# Mutating a minibinder against a PhnB-like protein

The target is a PhnB-like domain-containing protein from Pseudomonadota: MKISHYLYFNGNCAEAMTFYAELLGGKLEIMTYAQIPSDPDMPPLSEADKTKVAHSQLMHNGERLLNASDSLPAFCSEGGFQPMQGFQVAINVDTLAEGERIFRALSEGGQVQMPFAETFWAKGFGIVTDRFGTPWQVNAELQSY

The starting design is a 65-residue minibinder: SELILLSEKSRKVGDKRIYLRKYEMDGIKYFLVFVKDEDGNERLVVIFILLPDGTFIQIFVDEEN

Backbone model:
Amino acid sequence: MKISHYLYFNGNCAEAMTFYAELLGGKLEIMTYAQIPSDPDMPPLSEADKTKVAHSQLMHNGERLLNASDSLPAFCSEGGFQPMQGFQVAINVDTLAEGERIFRALSEGGQVQMPFAETFWAKGFGIVTDRFGTPWQVNAELQSY
Amino acid sequence: SELILLSEKSRKVGDKRIYLRKYEMDGIKYFLVFVKDEDGNERLVVIFILLPDGTFIQIFVDEEN
Repeated sequence: MKISHYLYFNGNCAEAMTFYAELLGGKLEIMTYAQIPSDPDMPPLSEADKTKVAHSQLMHNGERLLNASDSLPAFCSEGGFQPMQGFQVAINVDTLAEGERIFRALSEGGQVQMPFAETFWAKGFGIVTDRFGTPWQVNAELQSY
Repeated sequence: SELILLSEKSRKVGDKRIYLRKYEMDGIKYFLVFVKDEDGNERLVVIFILLPDGTFIQIFVDEEN
């Protein structure tokens, strides 16, 4: 059995996934809608849509860390694009210094729900929605309790 | 019912080739996007589906490759 997740952005997927690749490491692959051959039965691409991401993935040591794309109007049913909500992406890291670095970077231009601080289960823990709308929780140095 | 290939188009992007393979089954059109690397290995990247009512759906299939 295999479970995967998929993030949907509203036009800034390439910027977000590039930022995550720089922040977390790994190998980023991006395919834009413009790179896909056209077909008369597919929605025409506006100039703004041509650079949007049809699919992207961040791989690290053969493991899939993140999958994401940009939503297009043609793929939104009702209400259009909806902000990411009802879930969090969890990052667990081995050191407090790495956790602090990651949390600080995610916090830039974002909204911090829980400041990064020691808890009984981790030397560092925080909750933030980053500037791209992705909701995160970060644990550093999980502790036995 | 049988999945019928309607067309195949491709374009080169860097050292890879991207294929769009269009199929039809039971009035539904399927657009399968593959990437073929320089070693000849192909992998499915994304699927788009056009329903008879005009609705478009994007499908991600995690095939590990």

The binder lays a five-stranded sheet across the target. Its first three strands mainly meet target M31, the helical Q35 and a loop from I36 to P43, which mixes hydrophobic side chains with the acidic D39 and D41. Its last two strands and tail run from target F75 toward Y6, H55, R64 and N67.

All structures and effects on binding here are computed, not measured, and may be mistaken. Each trial mutates the incumbent, the best binder so far, and is judged against it.

## Trial 1: F56L/E64D

Binder F56, on strand 5, rests against target D41, M42, P43 and F75, while E64 in the tail pairs with target K2. The modelled interface is essentially unchanged, and neither mutation is kept. Leucine still covers the three hydrophobic partners, whereas the shorter aspartate only grazes target K2 and R64. Neither the ring nor that salt bridge appears essential.

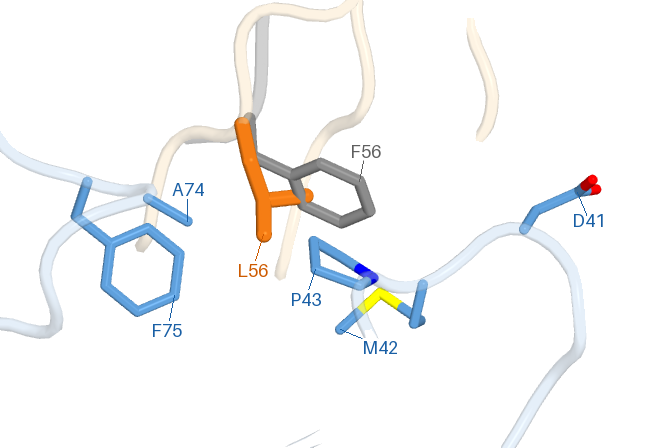
F56L beside target M42, P43 and F75, with the old side chain gray, the new one orange and target residues blue. Each close-up shows one of several predicted models, with close polar atoms joined by dashes; the discussion ignores those that don't recur across predictions.

## Trial 2: F60N

Further along strand 5, F60 lies against target Y6, H55, R64 and N67. With asparagine the modelled interface improves, and F60N enters the incumbent. N60 still touches target Y6 and adds a hydrogen bond to the backbone of target A54. Elsewhere, binder Q58 switches its hydrogen bond from that backbone to target Y33, and binder K16 pairs with target E29. This rather polar hollow probably suits a small amide better than a phenyl ring, which cannot satisfy its polar groups.

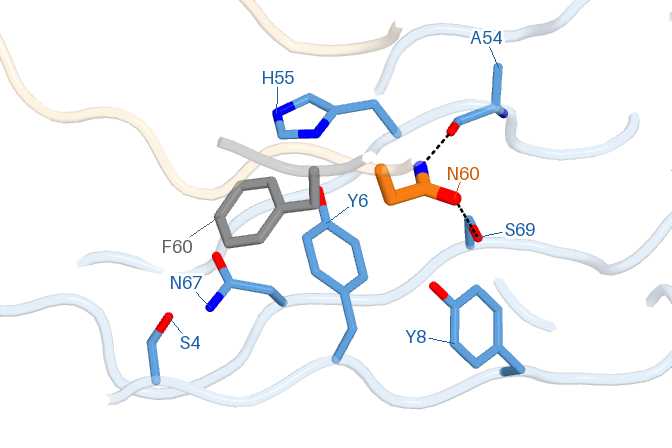
F60N among target Y6, A54, H55, N67 and S69.

## Trial 3: V61L

V61, just past strand 5, only brushes target Y6 and H55. Lengthening it leaves the modelled interface much as it was, so valine stays. Leucine is just as peripheral, and its extra carbon seems to find nothing to fill.

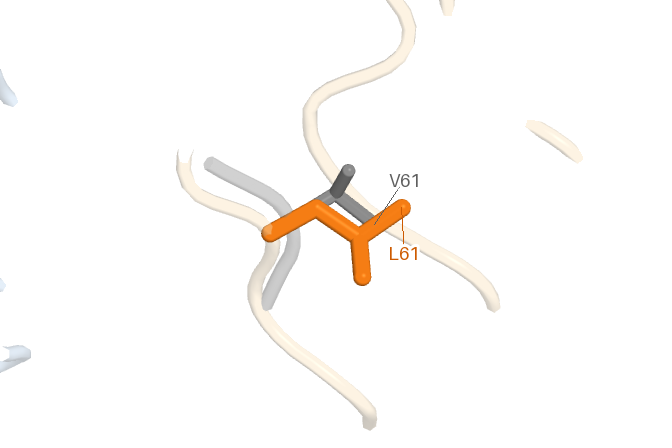
V61L, with no target residue near enough to draw.

## Trial 4: F31A/R43L

On strand 3, binder F31 covers target D39, D41 and M42; on strand 4, R43 forms a salt bridge with target E29. The modelled interface deteriorates, and the pair is discarded. Neither replacement holds a steady contact, and new contacts from binder K9 and L20 to target D39 do not compensate. Removing the ring plausibly leaves a gap against the loop, though the lost charge pair could also contribute.

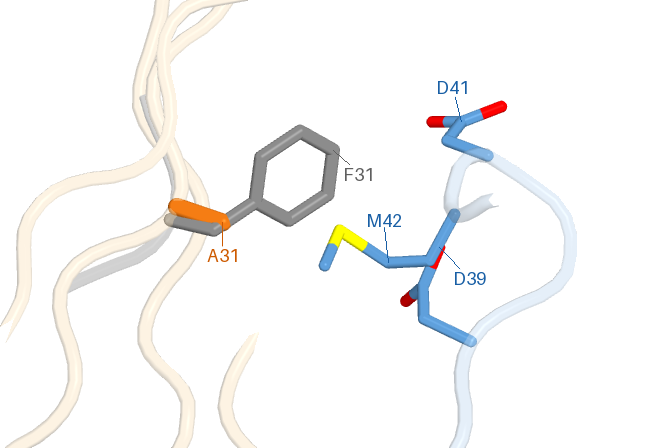
F31A opposite target D39, D41 and M42.

## Trial 5: E64Y

In the incumbent, binder E64 forms salt bridges with target K2 and R64. Tyrosine makes no real difference to the modelled interface and is not retained. It lies against target M59 and R64, so packing may be standing in for the lost charge pairs.

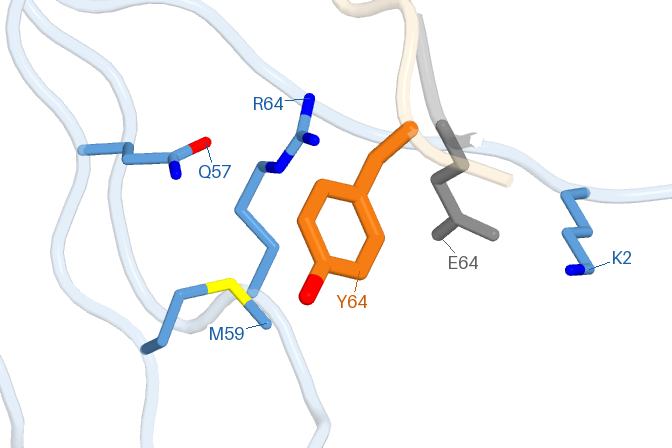
E64Y near target K2, M59 and R64.

## Trial 6: R11N/D62L

R11, on strand 1, touches target Q35 and P37 and hydrogen-bonds to the backbone of target A34. In the tail, D62 hydrogen-bonds to target S4 and pairs with target R64. The modelled interface improves, and both mutations go forward.

N11 stays against target P37 and bonds to the backbone of target Q35 instead. L62 gives up the polar interactions to nestle against target Y6, R64 and N67. An aromatic ring and an arginine's aliphatic stem can make a good seat for leucine, which is also cheaper to bury than a carboxylate. Either mutation, however, could be responsible for the gain.

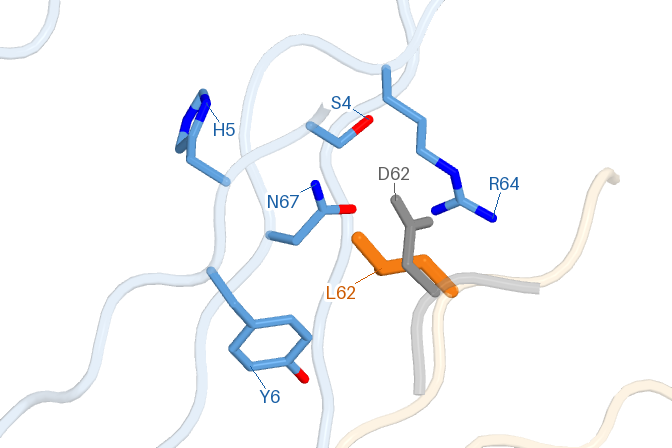
D62L beside target S4, Y6, R64 and N67.

## Trial 7: R43Q/V46I/L51Y

All three positions lie on strand 4. Binder R43 pairs with target E29, V46 skims target M31, A54 and H55, and L51 has no lasting contact. Together the mutations improve the modelled interface, and all join the incumbent.

Q43 hydrogen-bonds to target Q57, I46 reaches far enough to pack against target A54, and Y51 remains out of contact. The hydrogen bond and snugger packing are both plausible causes. Since the salt bridge from position 43 is dispensable here, F31A becomes the likelier culprit in trial 4.

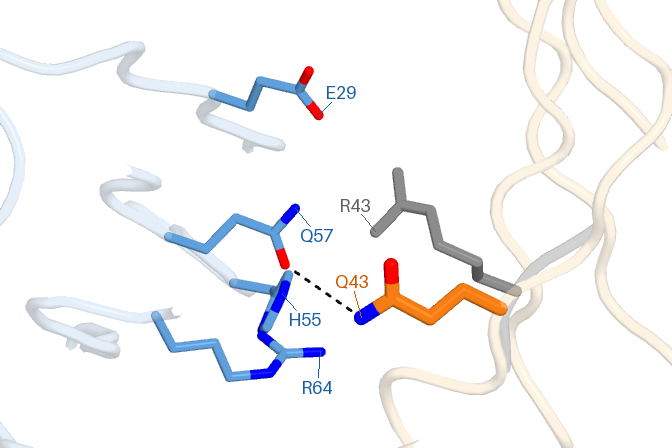
R43Q near target E29, H55, Q57 and R64.

## Trial 8: N60H/L62E/N65G

Binder N60 now hydrogen-bonds to target Y6, S69 and the A54 backbone. L62 sits on target Y6, R64 and N67, and the terminal N65 has no steady partner. The modelled interface deteriorates sharply, and the set is rejected.

H60 preserves those hydrogen bonds and even reaches target Y8. E62 trades its packing for a hydrogen bond to target N67, and the link between binder Q43 and target Q57 disappears. A charge in leucine's seat may be costly, or histidine may crowd the hollow; extra hydrogen bonds evidently guarantee nothing.

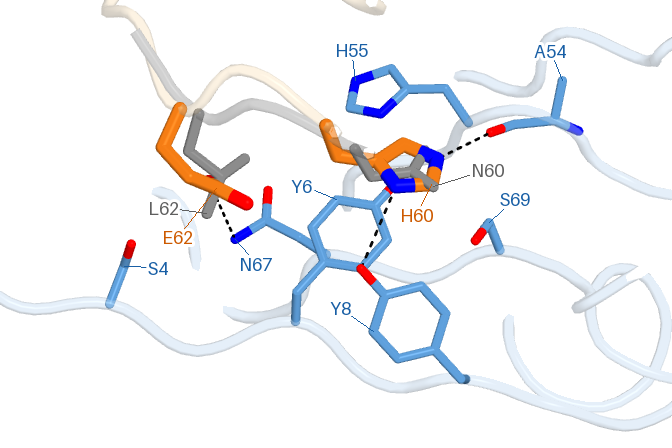
N60H and L62E with target Y6, Y8, N67 and S69.

## Trial 9: K9H/L20W

K9, on strand 1, touches target P37 and hydrogen-bonds to the backbone of target S38. L20, on strand 2, contacts target P37 and M42. A large deterioration of the modelled interface follows, and neither mutation survives.

H9 keeps the proline contact but loses the hydrogen bond. W20 spreads across target I36, P37, D39 and M42 and bonds to D39, while binder Q43 again releases target Q57. The indole may be too bulky to let the sheet settle, although its effect cannot be separated from losing the lysine.

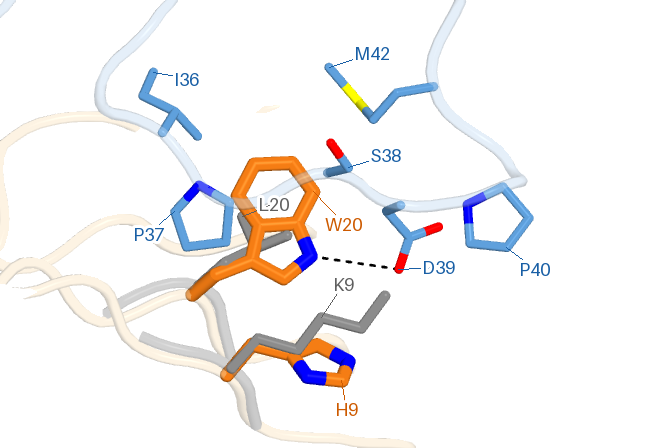
L20W and K9H along target I36, P37, S38, D39 and M42.

## Trial 10: E38K/Q43E/E64D

Binder E38 occupies a loop without steady target contact, Q43 bonds to target Q57, and E64 touches target K2 and pairs with target R64. The modelled interface holds level, so the incumbent stands. K38 finds no partner and D64 withdraws to a glancing contact, but E43 picks up a salt bridge with target R64. One acid may simply be taking over from another.

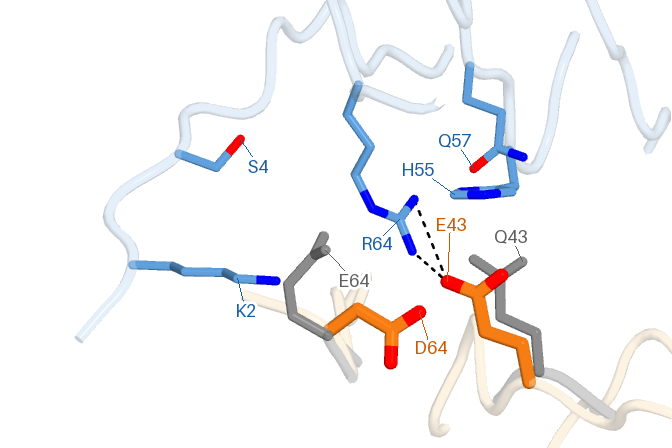
E64D and Q43E near target K2, Q57 and R64.

## Trial 11: S10N/I18M/F56W

S10, on strand 1, grazes target P37; I18, on strand 2, lies on target M31 and Q35; and F56 covers target M42, P43 and F75. This combination makes the modelled interface deteriorate and is dropped.

N10 remains marginal, M18 adds target I36, and W56 adds target D41. Meanwhile, binder K9, L20 and Q43 lose contact with target P37, M42 and Q57, respectively. The larger side chains may gain local contacts at the expense of the overall fit.

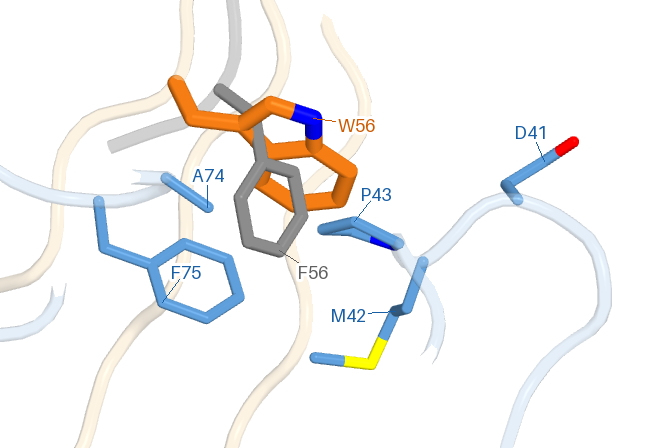
F56W against target D41, M42, P43 and F75.

## Trial 12: I57M/N60V/L62N

I57, on strand 5, only skims target F75. N60 supplies its three hydrogen bonds, and L62 packs against target Y6, R64 and N67. Here the modelled interface deteriorates severely, and nothing is carried forward.

M57 makes no steady contact. V60 touches target Y6 and Y8, but its side chain cannot hydrogen-bond. N62 bonds to target S4 and the H5 backbone while leaving target R64. The likely trouble is that polarity has been reversed at two neighbouring sites, though their shares are unknown.

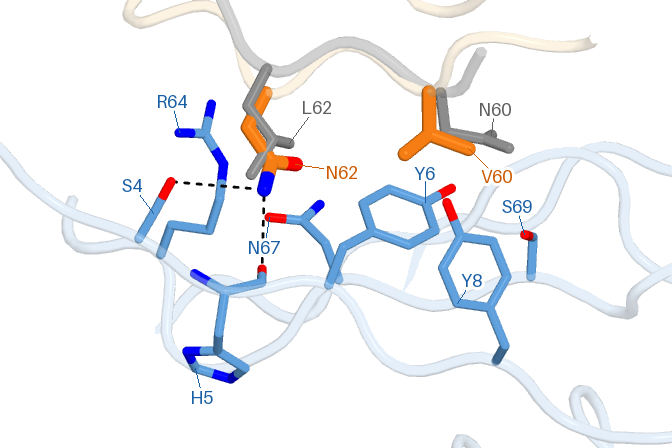
L62N and N60V among target S4, H5, Y6, Y8 and S69.

## Trial 13: Y19I/K36R

Neither binder Y19, on strand 2, nor K36, on strand 3, contacts the target steadily. Changing them has little effect on the modelled interface, and both are left as they were. The replacements also stay clear of the target, which probably explains the indifference.

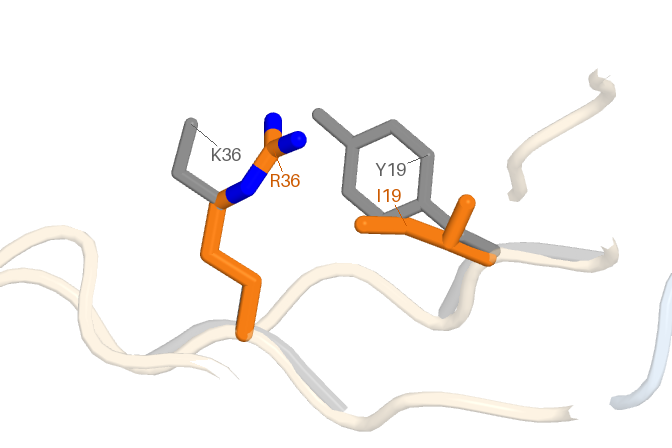
Y19I and K36R, with no target residue within drawing range.

## Trial 14: S1G/E38K

Binder S1, at the amino terminus, and the loop residue E38 both lack steady target partners. The modelled interface neither improves nor deteriorates appreciably, and the incumbent remains. Neither new residue engages the target, so even reversing the charge at 38 seems to pass unnoticed.

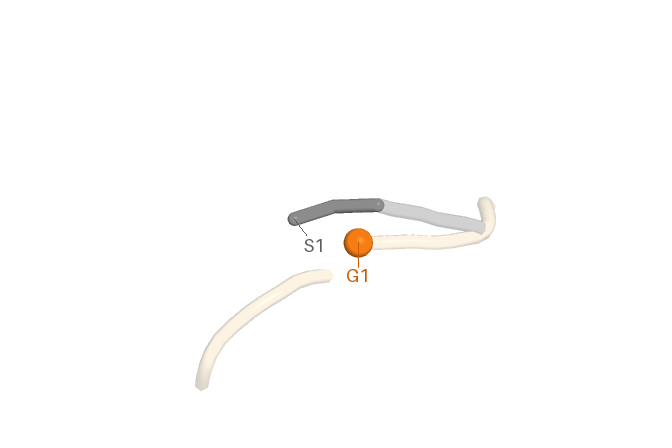
S1G, too far from the target for any of its residues to appear.

## Trial 15: Y19I

Y19, which has no lasting target contact, now changes alone. The modelled interface stays about the same, and tyrosine is kept. I19 touches nothing on the target. As in trial 13, its neighbour L20 slips off target M42, apparently at little cost.

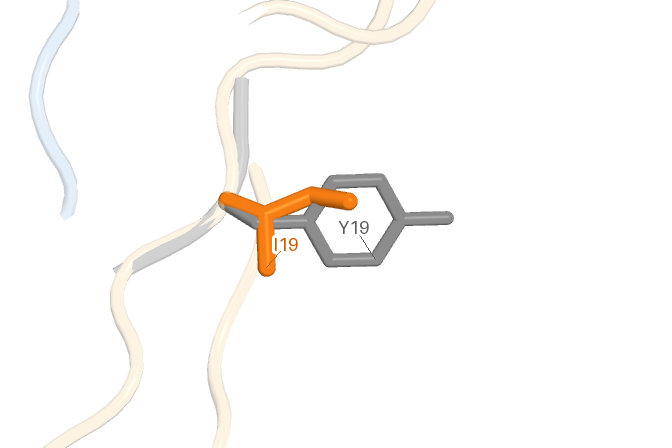
Y19I alone, with no target residue close enough to show.

## Trial 16: L20I/V35E/L62M

Binder L20 contacts target P37 and M42, V35 on strand 3 brushes target M31, and L62 rests on target Y6, R64 and N67. The result is a deterioration of the modelled interface, and all three are set aside.

I20 preserves both contacts. E35 packs on target M31 but brings its negative charge close to target E29. M62 shifts toward target S4 and H5, keeping Y6 and N67 but leaving R64. Charge repulsion and a poorer fit at 62 are both reasonable suspects.

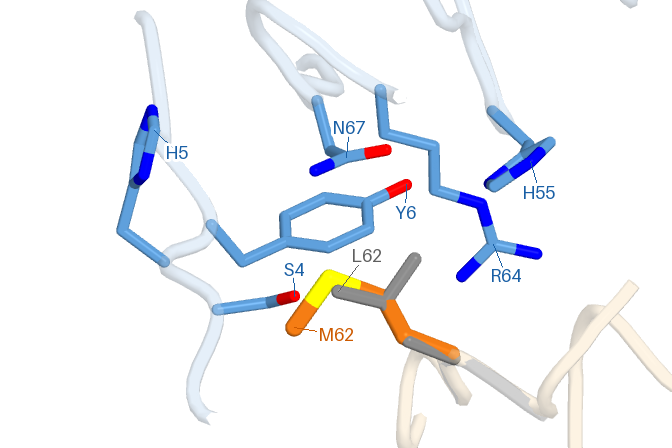
L62M beside target S4, H5, Y6, R64 and N67.

## Trial 17: S7T/E24I

S7, on strand 1, only grazes target D39, and E24, on strand 2, has no steady partner. No meaningful change appears in the modelled interface, and neither mutation is adopted. T7 and I24 remain equally detached, so their added hydrophobic surface presumably goes unused.

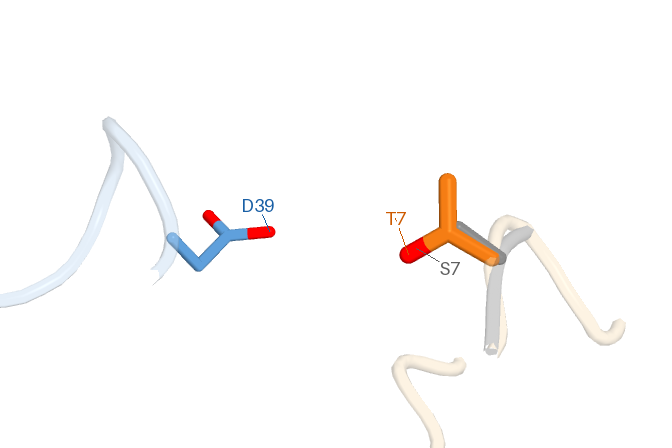
S7T near target D39.

## Trial 18: L62Y

This mutation alone replaces the leucine lying on target Y6, R64 and N67. The modelled interface deteriorates, so leucine stays. Y62 contacts target S4, R64 and N67 but loses Y6, and binder Q43 parts from target Q57. The long, flat ring probably cannot fit where the compact leucine does.

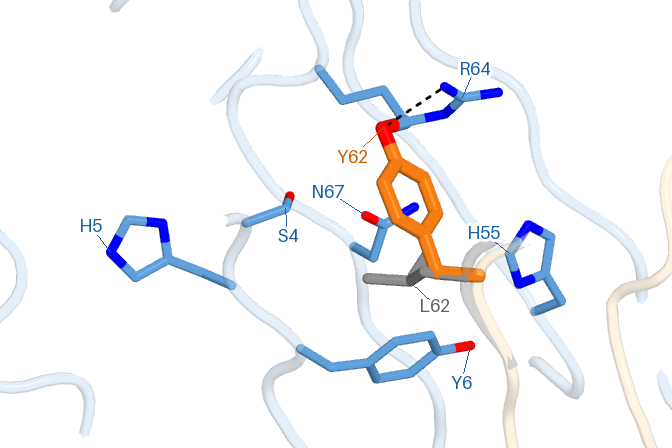
L62Y among target S4, Y6, R64 and N67.

## The resulting design

The best design overall is the one from trial 7, carrying R11N/R43Q/V46I/L51Y/F60N/D62L: SELILLSEKSNKVGDKRIYLRKYEMDGIKYFLVFVKDEDGNEQLVIIFILYPDGTFIQINVLEEN

Its interface is confidently predicted and, in the model, greatly improved over the start.

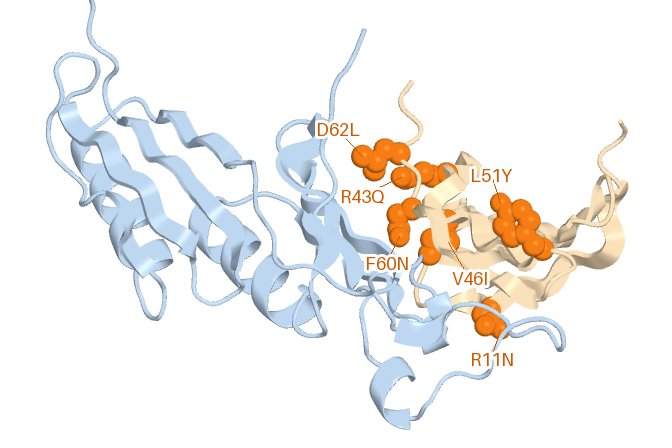
The final complex, with the target pale blue, the binder pale orange and side chains that differ from the start as orange spheres.

## What this target wants from a binder

The predictions favor a small polar residue beside a compact hydrophobic one near target Y6. Asparagine at binder position 60 bonds to target Y6, S69 and the A54 backbone, and beats phenylalanine directly. Leucine at 62 packs against target Y6, R64 and N67, and beats tyrosine directly. The other substitutions for N60 or L62 fare poorly too, though only in combinations.

Across target M31, the I36–P43 loop and F75, the models favor keeping hydrophobic cover from binder I18, L20, F31, V33, F48 and F56, with leucine tolerated at 56. Binder K9 and N11 hydrogen-bond to the target backbone, and Q58 to target Y33. Binder K16, K22 and K29 complement the acidic target residues E29, D39 and D41. Binder Q43 and I46 add a hydrogen bond and close packing, though their separate contributions are unresolved.

On the same predicted evidence, be wary of tryptophan at 20 or 56, alanine at 31, and an acid at 35 facing target E29. Position 64 tolerates varied chemistry, and the changes tried at peripheral positions such as 7, 19, 24, 38 and 61 offer little. Fit and matching polarity appear to matter more than simply adding contacts.